# Exploring a minibinder's interface with a Rhizobium receiver domain

The target is a response regulator receiver domain-containing protein from Rhizobium, and the sequence used here may be just one domain of it.

Target sequence: MPSTSALEGTVVIVQDEADIARRLELALSQAGATVFVTSAIRETVDLMWSLKPSAVLLDPVPDTVGALFLAAQAKEQGIVLIHHADGDQGPCDIRVARTRGASAVVDALVARFPADA

Starting minibinder, 64 residues: NNGKFMSDAQVYKAIRKLRRIADGLIDREFERMEAAGEKPPKSRAQVKRETNAEIDALEKELLQ

Co-folded model of the target and the binder:
């Protein structure tokens, strides 16, 4: 059984597949994060402004215009941007290959935002 | 619209920055293709027009 939280902070997940989003949300919440899920760029930006999250996770990375816009917003607000994607799909702070599944995303976030740091 | 957190001024500023970023990325990609001997499927000007149309659509959505 998990004994302590490994991760602290608020994470916004951008994902439009319900089953994938739920799995990511459960994994990150179980690790200790506060999680919000969205699938729309406007709602993502609204959540960035209102919640001031520690990180935004793009899974998958949206089209070029959307990806660039979110990268600029994240940089301006000091929000860590994570791509769960194959190859270079634009600017981000952390890139996790899709072949490495959801546990690798959790591990990257724990490394960046440890609860006991 | 209800729940909107960006002012119109903030939207205009963010979109102006996005246009600059997109313009630069398109130029760099076309320069890469030229150096690599690759033939682009569309002209640089056409790609910029289409990209700016997408940016216009995003701007409209954010100003709603």
């Amino acid at each position: 059984m998990p004994s302590t939280s490994a991760l602290e902070g608020t994470v916004v997940i951008v994902q439009d597949e319900a089953d994938i989003a739920r799995r990511l949300e459960l994994a990150l919440s179980q690790a200790g994060a506060t999680v919000f899920v969205t699938s729309a760029i406007r709602e993502t930006v609204d959540l960035m402004w209102s919640l001031k999250p520690s990180a935004v996770l793009l899974d998958p990375v949206p089209d070029t215009v959307g990806a660039l816009f979110l990268a600029a917003q994240a940089k301006e607000q000091g929000i860590v941007l994570i791509h769960h994607a194959d190859g270079d799909q634009g600017p981000c702070d952390i890139r996790v290959a899709r072949t490495r599944g959801a546990s690798a995303v959790v591990d990257a976030l724990v490394a960046r935002f440890p609860a006991d740091a | 619209n209800n729940g909107k957190f960006m002012s119109d001024a903030q939207v205009y500023k963010a979109i102006r920055k996005l246009r600059r970023i997109a313009d630069g990325l398109i130029d760099r990609e076309f320069e890469r293709m030229e150096a690599a001997g690759e033939k682009p499927p569309k002209s640089r000007a056409q790609v910029k027009r289409e990209t700016n149309a997408e940016i216009d659509a995003l701007e409209k959505e954010l100003l709603q």

The site is mostly helical. Target residues Ile41, Val45, Trp49, Val65, Leu68 and Phe69 offer nonpolar surface, alongside the charged Arg42, Asp46, Asp63 and Glu76. The binder meets it with an N-terminal loop and two helices.

All structures and effects on binding described here are computed, not measured. Each round mutates the parent, meaning the best design so far.

## Round 1: Gln10Gly/Leu18Met

What happens when binder helix 1 receives both Gln10Gly and Leu18Met?

Result: Predicted binding is reduced, and the starting design remains the parent. Glycine gives up the packing of Gln10 against target Trp49, while Met18 keeps leucine's contacts with target Leu68 and Phe69 and adds Val65. Binder Phe5 also leaves target Trp49 and Ser50, and binder Glu61 leaves target Arg42. Uncovering Trp49 may be the cost, but neither mutation is tested alone.

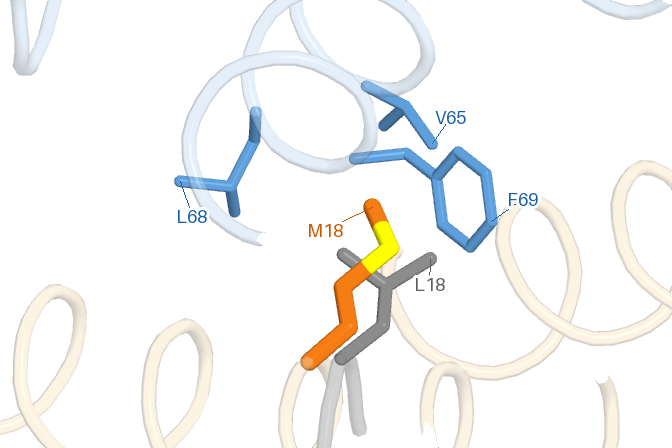
Leu18Met, with the old side chain in gray, the new one in orange, and target Val65, Leu68 and Phe69 in blue. These views use one predicted model apiece and draw its polar contacts as dashes; the description keeps to bonds found in a majority of the models.

## Round 2: Leu25Asn/Leu58Arg

How does the binder respond to Leu25Asn in helix 1 with Leu58Arg in helix 2?

Result: The variant ranks far worse and is dropped. In the parent, Leu25 rests on target Leu68 and Leu58 on target Phe69. The variant cannot be placed reliably, so its contacts are unknown. An amide and a charged group plausibly suit these nonpolar partners poorly.

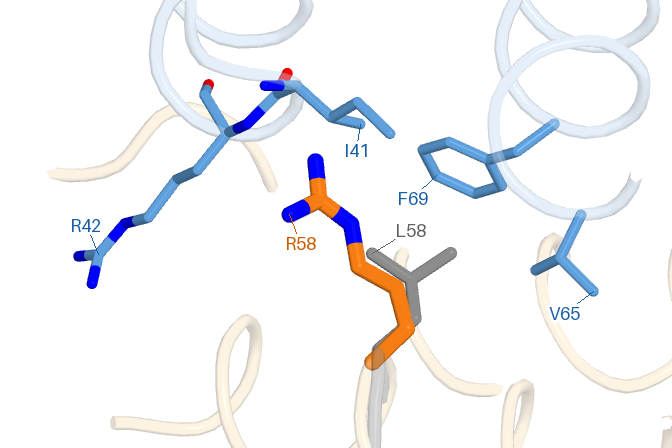
Leu58Arg laid onto the parent's pose, beside target Ile41, Arg42, Val65 and Phe69.

## Round 3: Leu18Arg/Leu58Ile

What does Leu18Arg/Leu58Ile, one mutation in each helix, do?

Result: Computed binding goes down sharply, so the parent stays. Both original leucines touch target Phe69, and binder Leu18 also covers target Leu68. No dependable pose emerges for the variant. Burying arginine's charge is a likely penalty, although isoleucine's different branching could contribute.

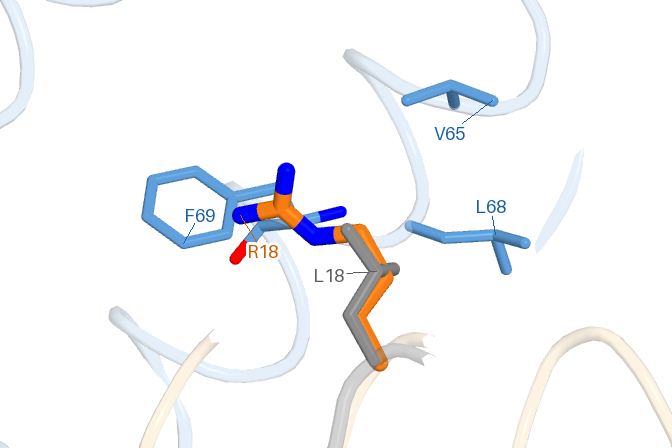
Leu18Arg superimposed on the parent's pose, with target Val65, Leu68 and Phe69.

## Round 4: Glu54Trp

What follows when Glu54Trp exchanges an acid in helix 2 for an aromatic ring?

Result: The mutation is computed to be strongly unfavorable and is discarded. Binder Glu54 lies against target Val65, close to the similarly charged Asp63. Tryptophan removes that charge, yet the binder's placement becomes uncertain. The bulky ring may not fit, or glutamate may contribute more than its contacts suggest.

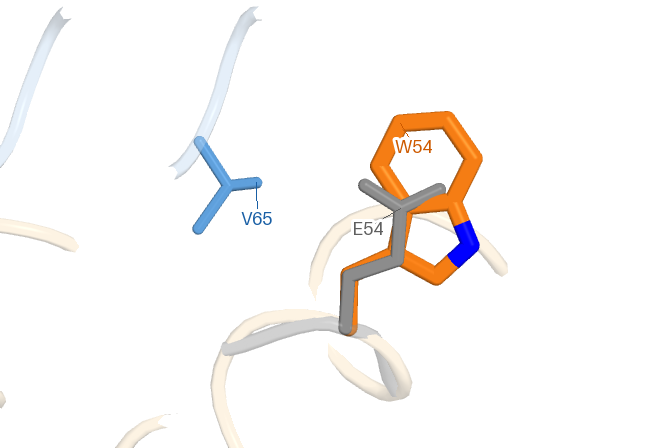
Glu54Trp laid onto the parent's pose, next to target Val65.

## Round 5: Ile55Leu

How does Ile55Leu, a swap between isomers in helix 2, fare?

Result: The modelled interface deteriorates greatly, and Ile55 is retained. Either side chain touches target Val65, so the contacts do not explain the loss. Isoleucine branches closer to the backbone than leucine, and that shape may matter here.

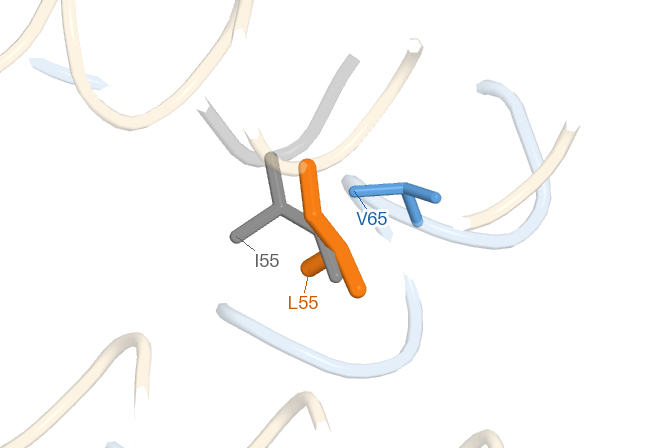
Ile55Leu beside target Val65.

## Round 6: Leu18Pro/Glu54Arg

What is the effect of Leu18Pro in helix 1 together with Glu54Arg in helix 2?

Result: Predicted binding is greatly reduced, leaving the parent in place. Binder Leu18 normally covers target Leu68 and Phe69, and binder Glu54 sits by target Val65 and Asp63. The variant has no trustworthy pose. Arginine could in principle attract Asp63, but proline lacks the backbone hydrogen-bond donor that a helix uses and may distort helix 1. Their separate effects are unresolved.

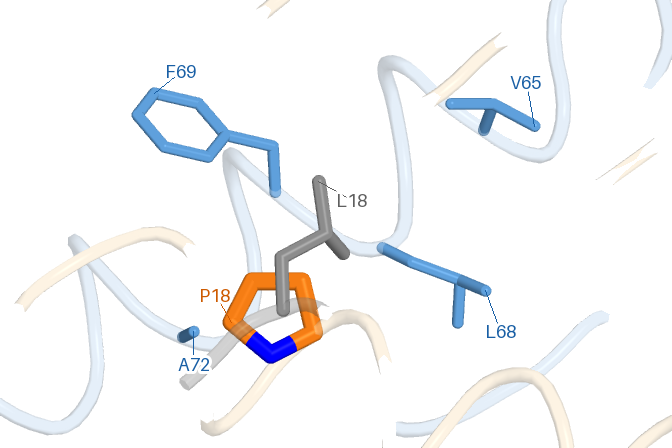
Leu18Pro with target Val65, Leu68, Phe69 and Ala72.

## Round 7: Gln10Glu/Glu61Arg

What happens when Gln10Glu/Glu61Arg alters the charge on both helices?

Result: Predicted binding is improved, and this variant becomes the parent. Glu10 lies against target Trp49 as glutamine did. Whereas Glu61 leaned on target Arg42, Arg61 only grazes Ile41 and Arg42. Elsewhere, binder Met6 and Leu62 gain backbone hydrogen bonds with target Arg42, and binder Leu58 reaches target Val65. The benefit may come from the binder settling more closely, and it cannot be assigned to either mutation alone.

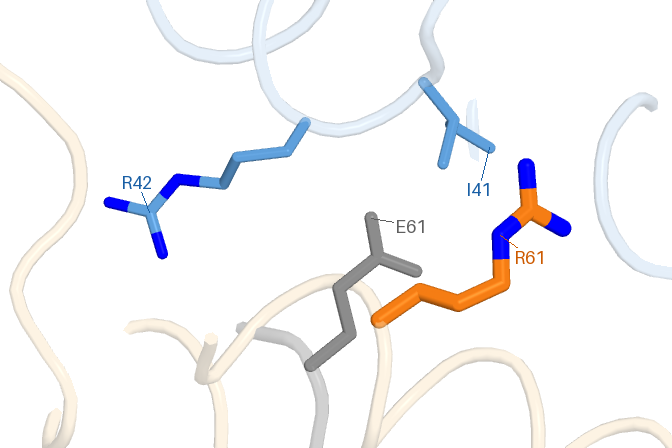
Glu61Arg near target Ile41 and Arg42.

## Round 8: Phe5Val

How does Phe5Val, a smaller side chain in the N-terminal loop, affect the design?

Result: Computed binding goes up, and Val5 is carried forward. In the parent, Phe5 packs only against target Asp46. Valine touches Asp46, Trp49 and Ser50, and both it and binder Met6 gain backbone hydrogen bonds to Asp46. The compact side chain probably lets the loop's backbone approach the target's carboxylate.

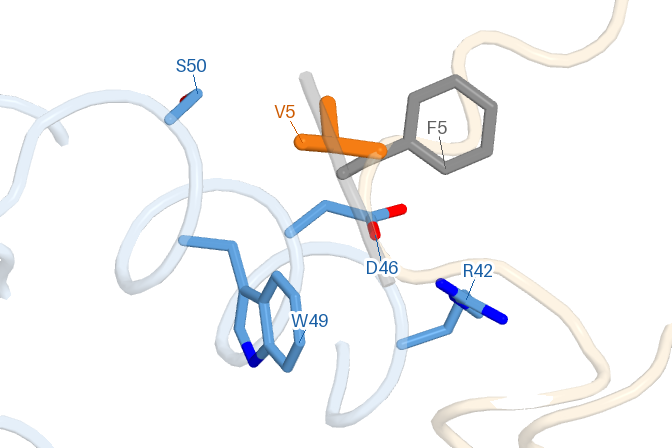
Phe5Val among target Arg42, Asp46, Trp49 and Ser50.

## Round 9: Met6Ile

What does Met6Ile do at the neighboring loop position?

Result: It ranks worse, so Met6 stays. Isoleucine preserves the packing against target Val45 and Trp49, along with the backbone hydrogen bonds to Arg42 and Asp46. The contacts offer no explanation, though flexible, unbranched methionine may follow this surface more closely.

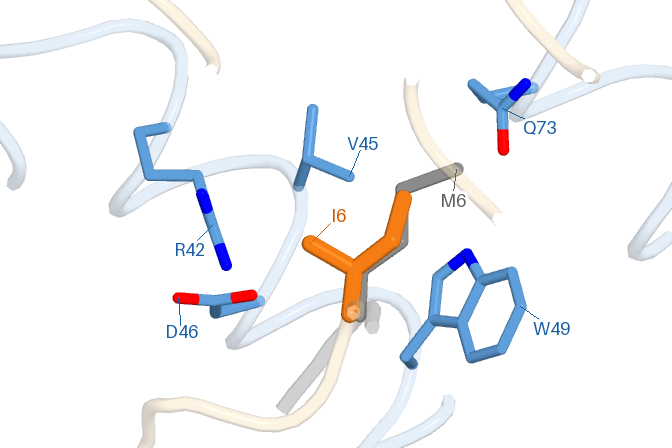
Met6Ile with target Arg42, Val45, Asp46, Trp49 and Gln73.

## Round 10: Leu62Tyr

What comes of Leu62Tyr, near the end of helix 2?

Result: The modelled interface deteriorates severely, and the mutation is rejected. Leu62 sits against target Ile41 and Phe69 and makes a backbone hydrogen bond to Arg42. The variant adopts another pose, in which Tyr62 hydrogen-bonds to target Asp46 and touches Trp49. This suggests that the larger, more polar ring fits poorly in leucine's place.

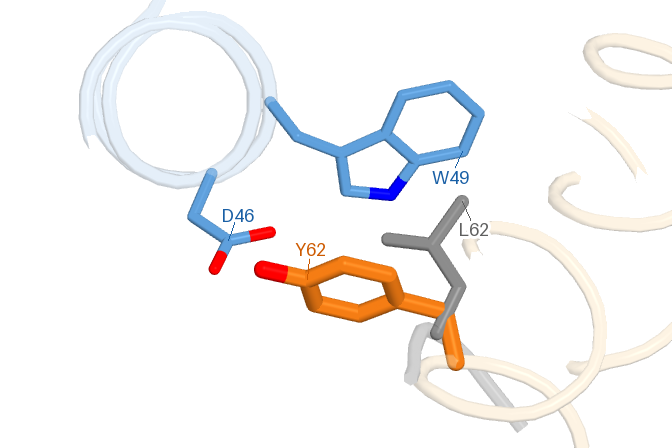
Leu62Tyr near target Asp46 and Trp49, with the parent laid onto the variant's pose.

## Round 11: Lys17Arg/Arg61Trp

How do Lys17Arg in helix 1 and Arg61Trp in helix 2 perform together?

Result: The pair is computed to be highly unfavorable and is not kept. Lys17 only brushes target Glu76, whereas Arg17 forms a salt bridge with it but also nears the target's positive Lys75. Arg61, which in the current parent forms a salt bridge with target Asp63, gives way to a tryptophan that lies on target Ile41 and Arg42, with a backbone hydrogen bond to the latter. In the binder's loop, Lys4 leaves target Arg42 and Val5 loses its hydrogen bond to target Asp46. The losses apparently outweigh the new contacts.

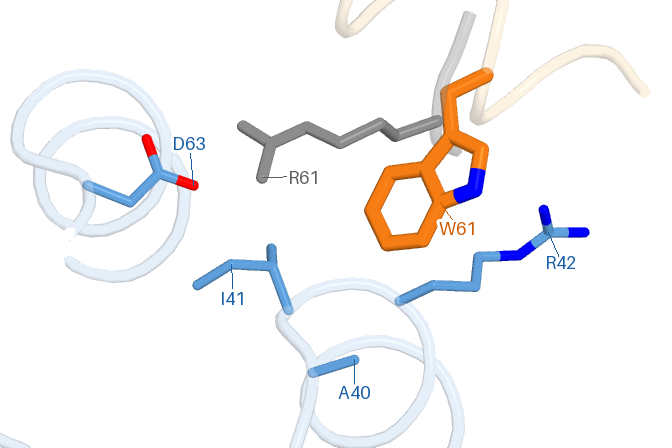
Arg61Trp beside target Ala40, Ile41, Arg42 and Asp63.

## Round 12: Met6Ile/Leu58Phe

What if the loop mutation Met6Ile is paired with Leu58Phe in helix 2?

Result: Computed binding goes down, and the parent is unchanged. Ile6 keeps methionine's packing partners but here lacks the backbone hydrogen bond to target Arg42. Phe58 retains leucine's contacts with target Ile41, Val65 and Phe69 and adds Gly66. Met6Ile already ranks worse alone, and the larger ring does not make up for it.

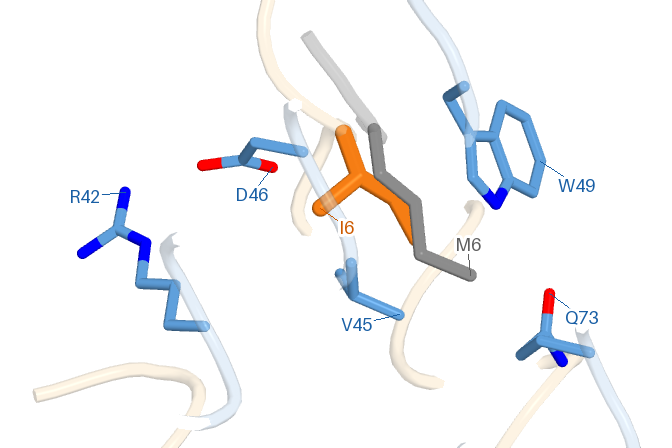
Met6Ile in the double mutant, with target Arg42, Val45, Asp46, Trp49 and Gln73.

## Round 13: Met6Gly/Glu54Lys

Where does Met6Gly in the loop, combined with Glu54Lys in helix 2, leave the design?

Result: It ranks far worse and is set aside. Gly6 makes no lasting contact, giving up methionine's hold on target Val45 and Trp49. Binder Lys4 stops packing against target Arg42, and binder Val5 loses its hydrogen bond to target Asp46, although binder Val11 now reaches Trp49. Lys54 still touches target Val65, without the like-charge pairing with Asp63. A loosened loop is a plausible cause, but a cost from lysine cannot be excluded.

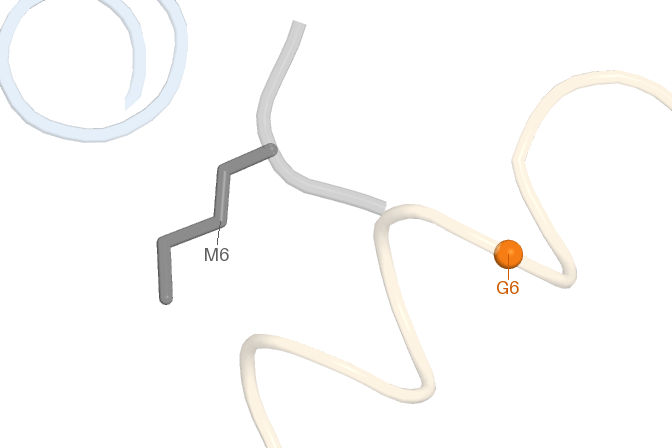
Met6Gly, with the parent laid onto the variant's pose and no target residue near enough to draw.

## Round 14: Ala22Tyr/Leu58Met

What happens with Ala22Tyr in helix 1 and Leu58Met in helix 2?

Result: Predicted binding is much reduced, and neither mutation is adopted. Ala22 lies at the edge of target Leu68, while binder Leu58 nestles among target Ile41, Val65 and Phe69. The variant's position is too uncertain to assign contacts. Tyrosine may crowd the interface, methionine may fill leucine's space less well, or both.

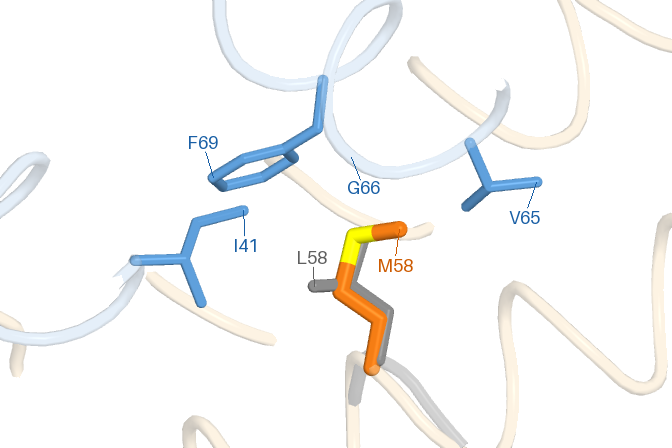
Leu58Met overlaid on the parent's pose, with target Ile41, Val65, Gly66 and Phe69.

## Round 15: Lys4Ser/Leu62Tyr

How does Leu62Tyr behave alongside the loop mutation Lys4Ser?

Result: Computed binding falls steeply, so the parent stands. Serine removes a positive charge near target Arg42, but also lysine's packing against that residue. The pose changes, and Tyr62 touches target Trp49 instead of Ile41 and Phe69. Since Leu62Tyr alone behaves similarly, tyrosine is the likelier cause.

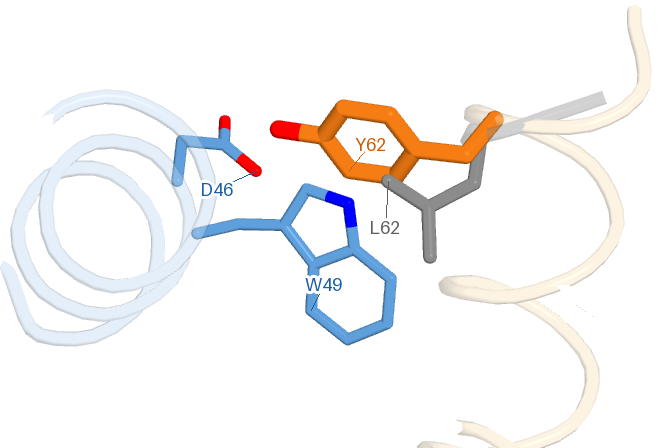
Leu62Tyr by target Asp46 and Trp49, with the parent superimposed on the double mutant's pose.

## Round 16: Val5Leu/Leu58Phe

What does Val5Leu/Leu58Phe do by enlarging side chains in the loop and helix 2?

Result: The combination is computed to be unfavorable and is dropped. Leu5 still touches target Asp46 but loses valine's backbone hydrogen bond to it and the contacts with Trp49 and Ser50. Phe58 again adds target Gly66, while binder Lys4 and Glu54 lose their packing against target Arg42 and Val65, respectively. Leucine resembles the earlier Phe5, consistent with a preference for a compact residue, though Phe58 may share the cost.

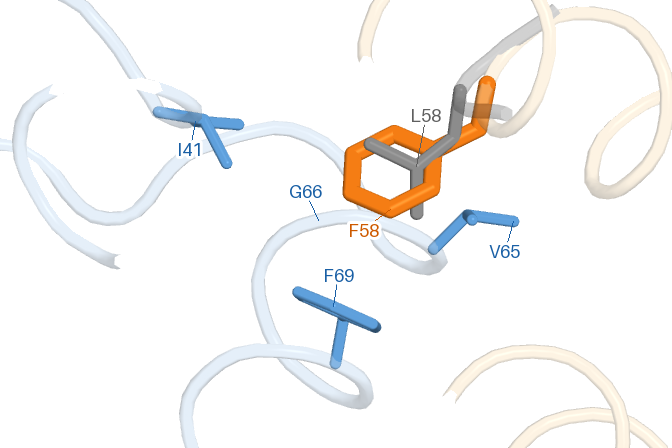
Leu58Phe among target Ile41, Val65, Gly66 and Phe69.

## Round 17: Glu10Asp

What is the effect of shortening an acid in helix 1 through Glu10Asp?

Result: Predicted binding is essentially unchanged, and the parent keeps Glu10. Both side chains rest against target Trp49, so the extra methylene group seems to matter little.

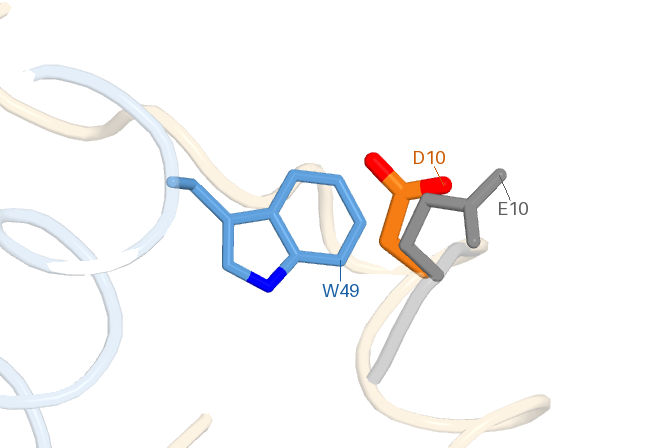
Glu10Asp beside target Trp49.

## What does this target want from a binder?

The best design comes from round 8. It carries Phe5Val/Gln10Glu/Glu61Arg and ranks far better than the start, with a confidently predicted interface.

Final sequence: NNGKVMSDAEVYKAIRKLRRIADGLIDREFERMEAAGEKPPKSRAQVKRETNAEIDALEKRLLQ

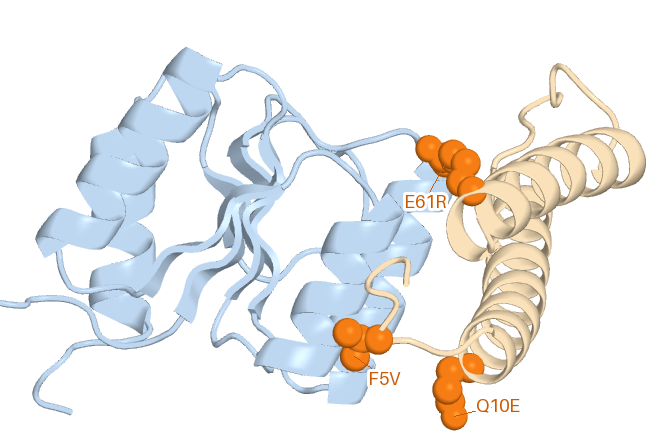
The final complex, with the target in pale blue, the binder in pale orange and side chains that differ from the start as orange spheres.

The predictions favor an aliphatic helical face over target Ile41, Val65, Leu68 and Phe69. The binder supplies it with Ala14, Ile15, Leu18, Ile21 and Leu25 in helix 1, and Ile55, Leu58 and Leu62 in helix 2. Shape appears to matter, since even leucine at position 55 is strongly disfavored.

In the binder's loop, they favor compact Val5 and flexible Met6, which cover target Trp49 while their backbone hydrogen-bonds to target Asp46. Binder position 10 accepts either glutamate or aspartate. Binder Arg61 pairs with target Asp63 in the final model, although its contribution is never isolated.

The predictions argue against isoleucine at binder position 6, tryptophan at 54 and tyrosine at 62. Paired mutations also suggest avoiding glycine at 6 or 10, proline at 18, and polar or charged groups on the nonpolar face. Every variant that replaces Glu54 or Leu58 ranks worse, so removing an apparent charge repulsion or adding a contact does not guarantee better predicted binding.